# Side-chain recognition between a nanobody and a DUF3795 protein

The target was a DUF3795 domain-containing protein from Lachnospiraceae.

Target sequence: MKKAHQIGMKAYNAEQEEKARILDILLAGYNDGRKKTLFCVAVYLLDLQDLQAVLRQIEDRADLETLTLKEKSAFAAWLLKAAAAKNNIELKLRKKK

Starting nanobody, numbered sequentially along the chain: EVQLVESGGGLVQPGGSLRLSCAASGFDFDNSIMSWVRQAPGKGLEWVADIMIDTGRTYYVDSVKGRFTISRDNAKKSLYLQMNSLRAEDTAVYYCARPGGYRPEKITRRHRGQGTLVTVSS

The predicted pose of the binder on its target:
Amino acid sequence: MKKAHQIGMKAYNAEQEEKARILDILLAGYNDGRKKTLFCVAVYLLDLQDLQAVLRQIEDRADLETLTLKEKSAFAAWLLKAAAAKNNIELKLRKKK
Amino acid sequence: EVQLVESGGGLVQPGGSLRLSCAASGFDFDNSIMSWVRQAPGKGLEWVADIMIDTGRTYYVDSVKGRFTISRDNAKKSLYLQMNSLRAEDTAVYYCARPGGYRPEKITRRHRGQGTLVTVSS
Repeated sequence: MKKAHQIGMKAYNAEQEEKARILDILLAGYNDGRKKTLFCVAVYLLDLQDLQAVLRQIEDRADLETLTLKEKSAFAAWLLKAAAAKNNIELKLRKKK
Repeated sequence: EVQLVESGGGLVQPGGSLRLSCAASGFDFDNSIMSWVRQAPGKGLEWVADIMIDTGRTYYVDSVKGRFTISRDNAKKSLYLQMNSLRAEDTAVYYCARPGGYRPEKITRRHRGQGTLVTVSS
């Protein structure tokens, strides 16, 4: 009851804090000026485990330090979209008129 | 050339305090996420804290929350770690690091200083 709710809120808050940290890392290191909305939506919709796997895949890339910001940004975006697609989540980023 | 120089380590009793400093040069410090990482004797690197650029938001590993405070001074191109209520398990070499990564073991040596030793012992 109240105890179970409080424990659930602590676990939820810890998860949201880690997601916030992941978003800040993506925005600082992998945003070429055009990815803020994509990164925000992906962090909101994807599970923490999937987000952690994306960051690990980025950091495991052997030639990462030779990439331009544009190339890093495209790679991060591609991985986030692939993770979303695997979970049947659409990262809608286009404006509708 | 990127340079990061840590200082302020030393021997301190449990419950004591230390303030670490890191002088940075050779890169755009103001627009870099900065981190503290540490390596205890015989252990791997452990991420300790991040400080972000736009919001100044800070993140800490659970074991140091409420005891350690990361801060920066962009005018002095300096990063700080205030460590209070020190415990024996805080004994480690502390490194200032640029850029902050998700996994501390992927921080290369050219993106961190040589470290400053903190020993917490009776």

All structures and binding outcomes here come from computation rather than experiment.

## The CDR3 flank and the CDR2 face

The first variant changed R to S at position 109, in the binder's CDR3, where the arginine had no persistent contact with the target. The predicted affinity conferred by this mutation exceeded that of the starting design. Serine made no steady contact either, and the binder lost a hydrogen bond from R103 to the backbone of target R56 and a salt bridge from K106 to target D60. The contacts did not explain the gain. This variant became the reference, the best design so far and the basis for further mutation.

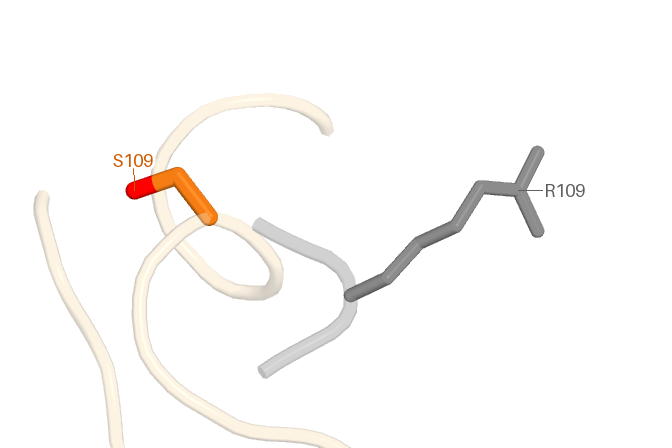
R to S at position 109, with the old binder laid onto the new pose, the old side chain gray and the new one orange; target residues, blue in close-ups, are too distant to appear. Only one of the repeated predictions is pictured each time, with dashes for its possible hydrogen bonds; the text goes by what most predictions agree on, which may be fewer bonds.

In CDR2, Y to W at position 59 replaced a tyrosine that rested against target E17, A20, R21 and D24 and hydrogen-bonded to D24 and the A20 backbone. Against the target, this variant was predicted to perform far worse than the reference, and it was dropped. The complex could not be modelled reliably, leaving the new contacts unknown. Tryptophan is larger and has no hydroxyl, so it probably could not reproduce the tyrosine's hydrogen bonds.

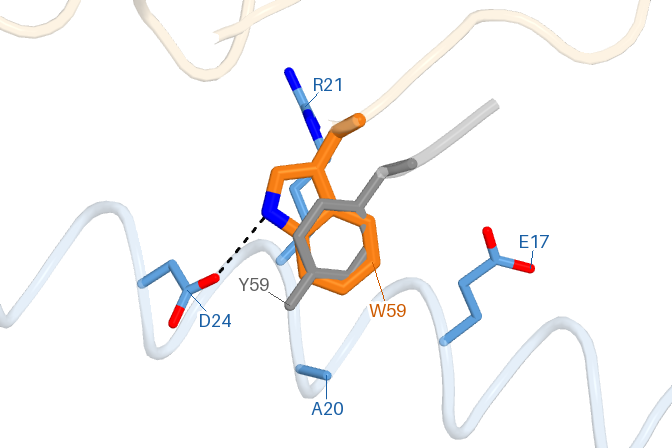
Y to W at position 59, with target E17, A20, R21 and D24.

R to K at position 110 altered a CDR3 arginine that had paired with target E65 in the starting design but had no stable partner in the reference. The change did not appreciably alter the binder's computed affinity. Lysine formed a salt bridge with E65, and binder K106 regained its bridge to target D60. Such pairs may yield little once the cost of removing water from the charges is paid. R110 was retained.

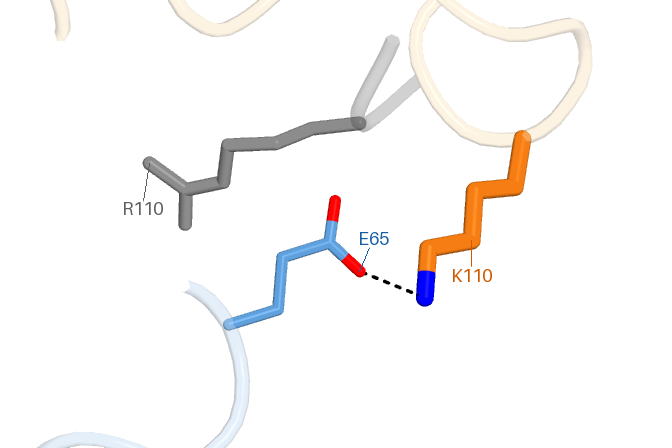
R to K at position 110, with target E65 and the old binder laid onto the new pose.

The next variant combined R to K at position 57, in CDR2, with P to M at position 99, in CDR3. R57 had formed a salt bridge with target D24, whereas P99 had no regular contact. With this pair, the binder ended up binding better in the prediction. K57 only grazed D24, while M99 settled against target I25. Added hydrophobic contact may have outweighed the lost bridge, but neither mutation was tested alone. Both entered the reference.

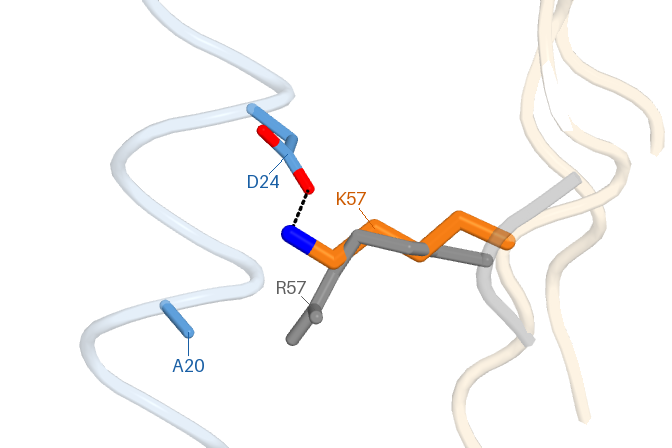
R to K at position 57, with target A20 and D24.

K to R at position 106 exchanged a CDR3 lysine that lay against target E59. Once it was introduced, the nanobody was predicted to be neither a tighter nor a weaker binder. Arginine leaned on the same glutamate without forming a salt bridge, so its broader charged group apparently added nothing useful. The reference kept K106.

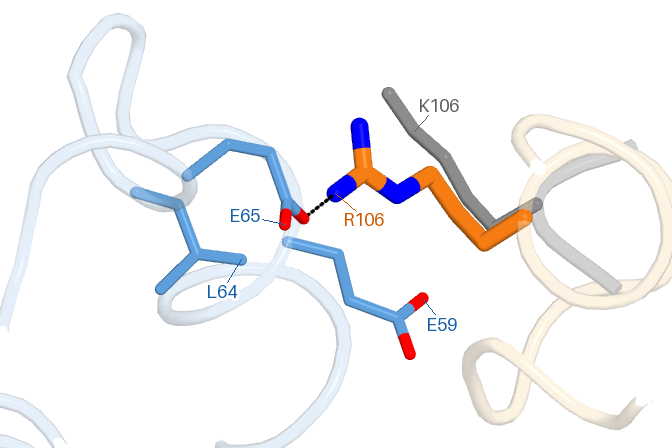
K to R at position 106, with target E59, L64 and E65.

Y to F at position 59 removed only the hydroxyl from the binder tyrosine that hydrogen-bonded to target D24 and the A20 backbone. Under this mutation, predicted affinity moved sharply downward, and Y59 stayed. No dependable binding arrangement emerged for the variant. Because phenylalanine preserves the ring, the result suggested that the hydroxyl's hydrogen bonds were central to holding this face of the binder in place.

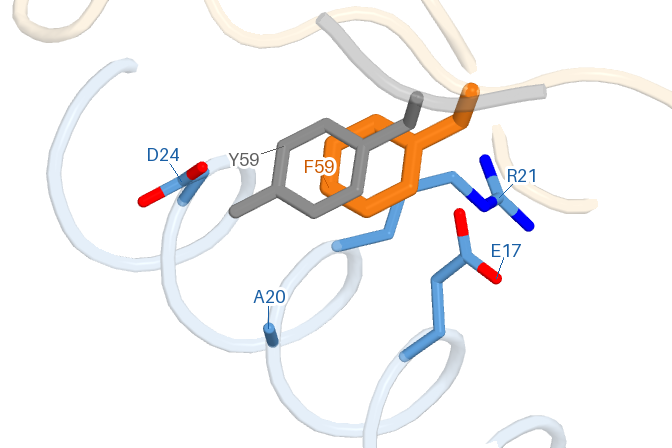
Y to F at position 59, with target E17, A20, R21 and D24.

## Along the CDR3 loop

S to E at position 109 put a negative charge where the binder's serine had no lasting target contact. The predicted affinity conferred by glutamate trailed that of the reference, so S109 remained. Glutamate also found no partner, and the contacts offered no explanation. Since serine outperformed both arginine and glutamate, a small, uncharged residue may have suited the loop itself.

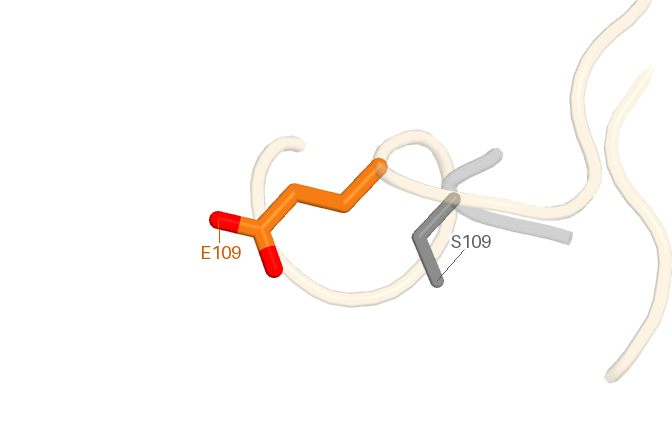
S to E at position 109, with no target residue near enough to be drawn.

M to I at position 99 replaced the binder methionine that touched target I25. The isoleucine variant was predicted to perform worse than the reference and was set aside. It still reached I25, so the loss was not simply a missing contact. The flexible, unbranched methionine may have fitted that surface better than a side chain branched close to the backbone.

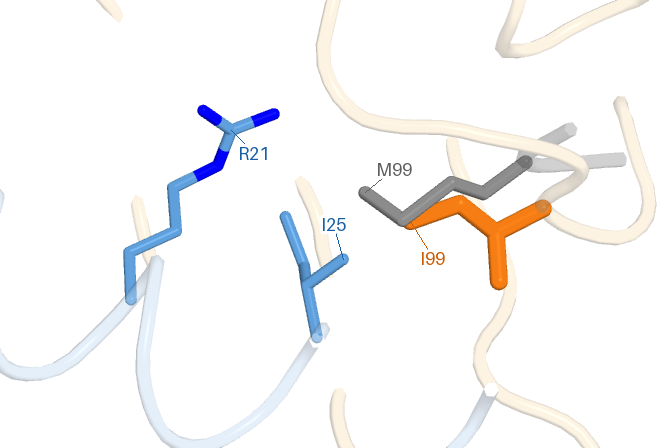
M to I at position 99, with target R21 and I25.

R to K at position 110 was then tried in the newer reference, where the arginine both lay against target E65 and formed a salt bridge with it. Within this binder, the change decreased the computed affinity. Lysine held no steady contact, although binder R103 recovered its hydrogen bond to the target R56 backbone and binder K106 its bridge to target D60. The same mutation had earlier been neutral, plausibly because arginine then had no stable interaction to lose. R110 was kept.

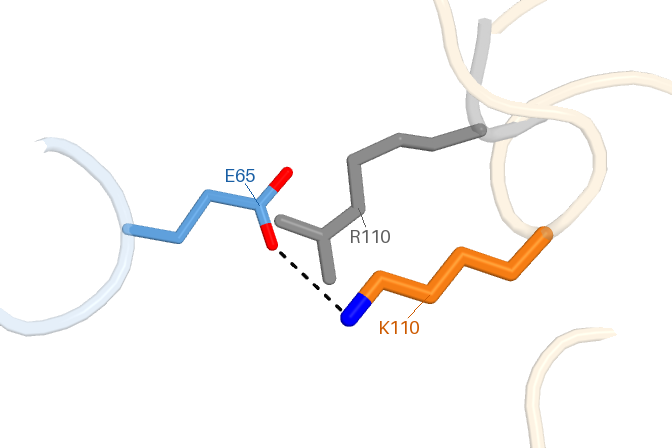
R to K at position 110, with target E65.

R to G at position 110 removed altogether the side chain that engaged target E65. With glycine, the binder ended up with far worse predicted binding, and the variant was discarded. The E65 contact vanished, and binder K106 no longer rested on target E59, while the same two polar contacts returned as with lysine. Beyond the lost charge, glycine may have loosened the loop, which would account for the larger penalty.

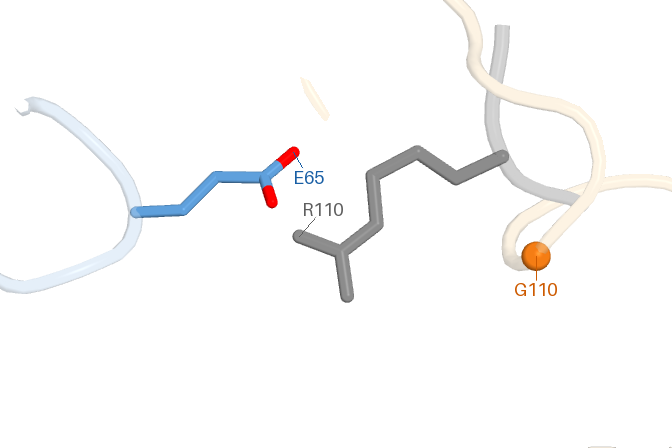
R to G at position 110, with target E65.

Y to L at position 102 replaced a binder tyrosine nestled among target E18, R21, I22, I25, Q52 and L55. It had hydrogen-bonded to E18 and Q52 and, through its backbone, to E59. Once leucine was introduced, the nanobody became a far weaker binder in the prediction. Leucine touched only target E59, and the binder shifted. Its I33 and I53 met target I25 and A28, respectively, but its Y59 lost the bond to the A20 backbone, its M99 left I25, and its R103 approached the like charge of target R56. The tyrosine's ring and hydroxyl probably anchored the orientation of the whole binder, and Y102 was retained.

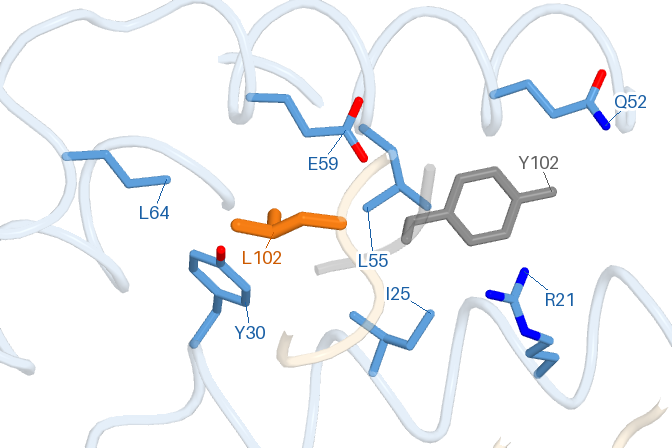
Y to L at position 102, with target R21, I25, Y30, Q52, L55, E59 and L64.

## The helical surfaces around target D24 and R56

M to F at position 52 changed a CDR2 methionine that lay against target D24. Under this mutation, the binder's modelled affinity moved upward. Phenylalanine preserved the D24 contact and also reached target I25, suggesting that a broad, rigid ring covered this stretch of helix more effectively. F52 was carried into the reference.

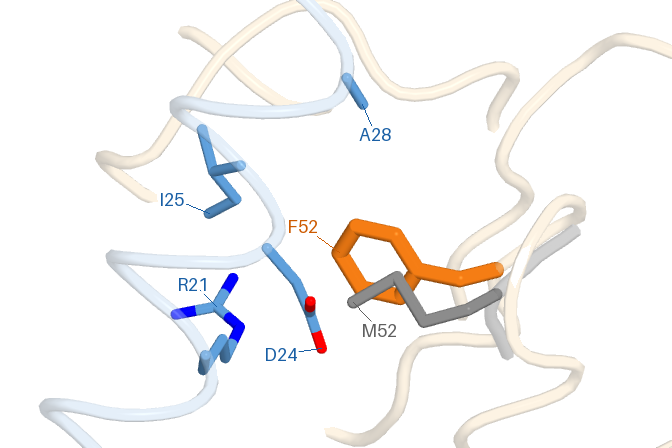
M to F at position 52, with target R21, D24, I25 and A28.

R to Y at position 103 replaced a CDR3 arginine that lay along target R56, formed salt bridges with target E59 and D60, and made a backbone hydrogen bond to E59. The predicted affinity conferred by tyrosine exceeded that of the reference. The salt bridges disappeared, as did the contact between binder F52 and target I25, but the backbone bond survived. Tyrosine lay against target L55 and R56 and hydrogen-bonded to the backbone of target Q52. A neutral ring probably suited this site by adding nonpolar contact without placing a positive charge beside R56. The variant became the reference.

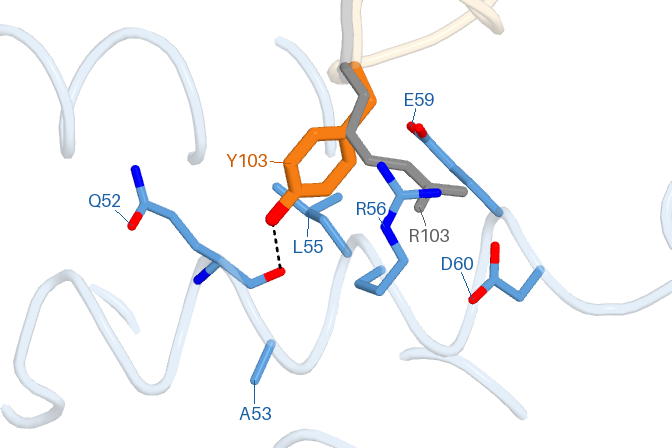
R to Y at position 103, with target Q52, A53, L55, R56, E59 and D60.

Y to A at position 103 cut back the side chain that engaged target Q52, L55 and R56. Against the target, the alanine variant was predicted to perform far worse than the reference, and it was not kept. Only the backbone bond to target E59 remained at this position, and renewed contact between binder F52 and target I25 did not compensate. A methyl group was presumably too small to cover the helix surface.

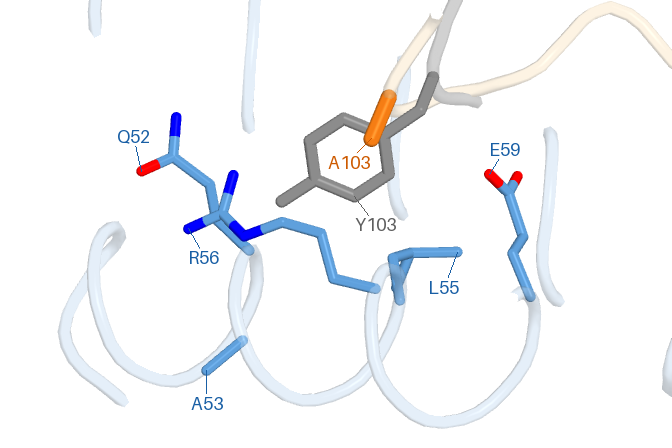
Y to A at position 103, with target Q52, A53, L55, R56 and E59.

Y to V at position 103 substituted a compact hydrophobic residue for the same tyrosine, with its reach to target Q52 and L55. This change greatly decreased the binder's expected affinity. Valine touched target R56 and E59 and kept the backbone bond, and binder F52 again met target I25, but the Q52 and L55 contacts were gone. Hydrophobicity alone thus seemed insufficient without the tyrosine's length and polar tip. Y103 stayed.

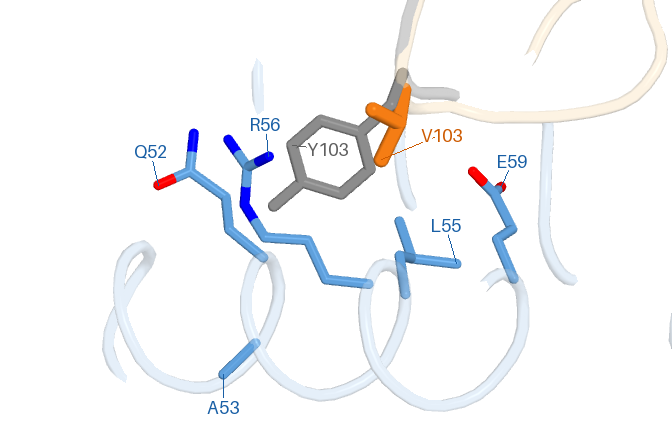
Y to V at position 103, with target Q52, A53, L55, R56 and E59.

Another variant paired Y to F at position 59 with K to L at position 106. In the reference, Y59 touched target A20, R21 and D24 and hydrogen-bonded to D24 and the A20 backbone, while K106 rested on target E59. With both mutations, the binder ended up binding far worse in the prediction, and neither was adopted. Its placement on the target was too uncertain to assign contacts. Losing the Y59 hydroxyl had been similarly damaging alone and could account for the result, leaving the effect of L106 unknown.

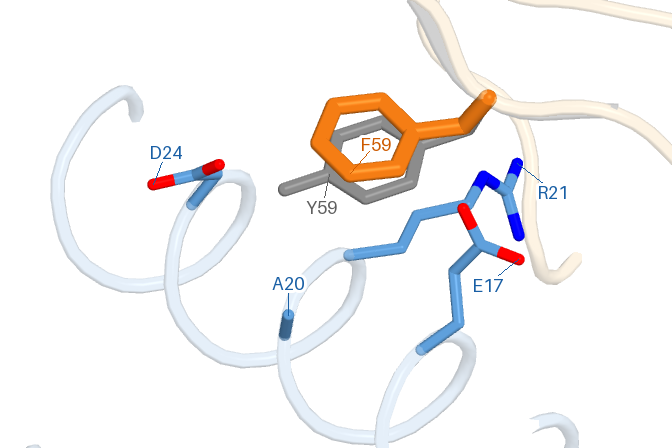
Y to F at position 59, with the variant laid onto the earlier design's pose and target E17, A20, R21 and D24 drawn.

## The interface as a whole

The best design carried F52, K57, M99, Y103 and S109. It was predicted to bind far better than the starting nanobody, and its interface was modelled with confidence.

Final sequence: EVQLVESGGGLVQPGGSLRLSCAASGFDFDNSIMSWVRQAPGKGLEWVADIFIDTGKTYYVDSVKGRFTISRDNAKKSLYLQMNSLRAEDTAVYYCARMGGYYPEKITSRHRGQGTLVTVSS

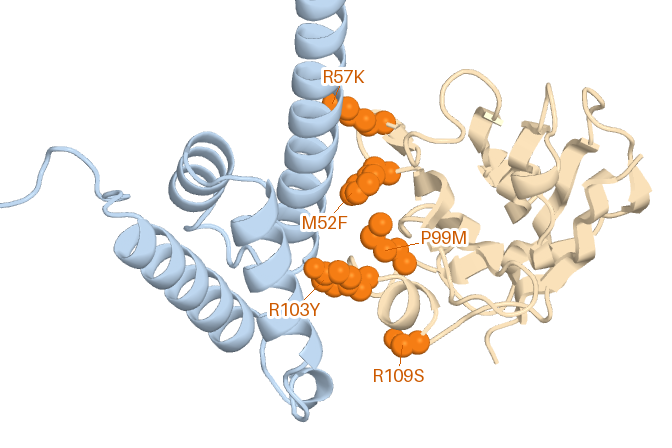
The whole final complex, with the target pale blue, the binder pale orange and the side chains that differ from the start shown as orange spheres.

The predictions favored a binder built around tyrosines at positions 59, 102 and 103, each combining ring contact with hydrogen bonding. Y59 engaged target A20 and D24, Y102 linked target E18 and Q52 across a hydrophobic patch, and Y103 covered target L55 and R56. Around them, the preferred binder residues were phenylalanine at 52, methionine rather than isoleucine at 99, a small neutral serine at 109 and arginine at 110, facing target E65. Position 106 accepted either lysine or arginine. Binder W47 and D50 also met target R21, and binder K65 and E105 paired with target E17 and R56, respectively, although these positions were never varied.

The changes to avoid, by these predictions, were removing the hydroxyl at 59, substituting smaller aliphatic residues at 102 or 103, placing a long charged residue at 109 and introducing glycine at 110. Additional salt bridges were an unreliable guide to predicted affinity, and the target appeared to favor well-fitted aromatic rings whose hydroxyls found a partner.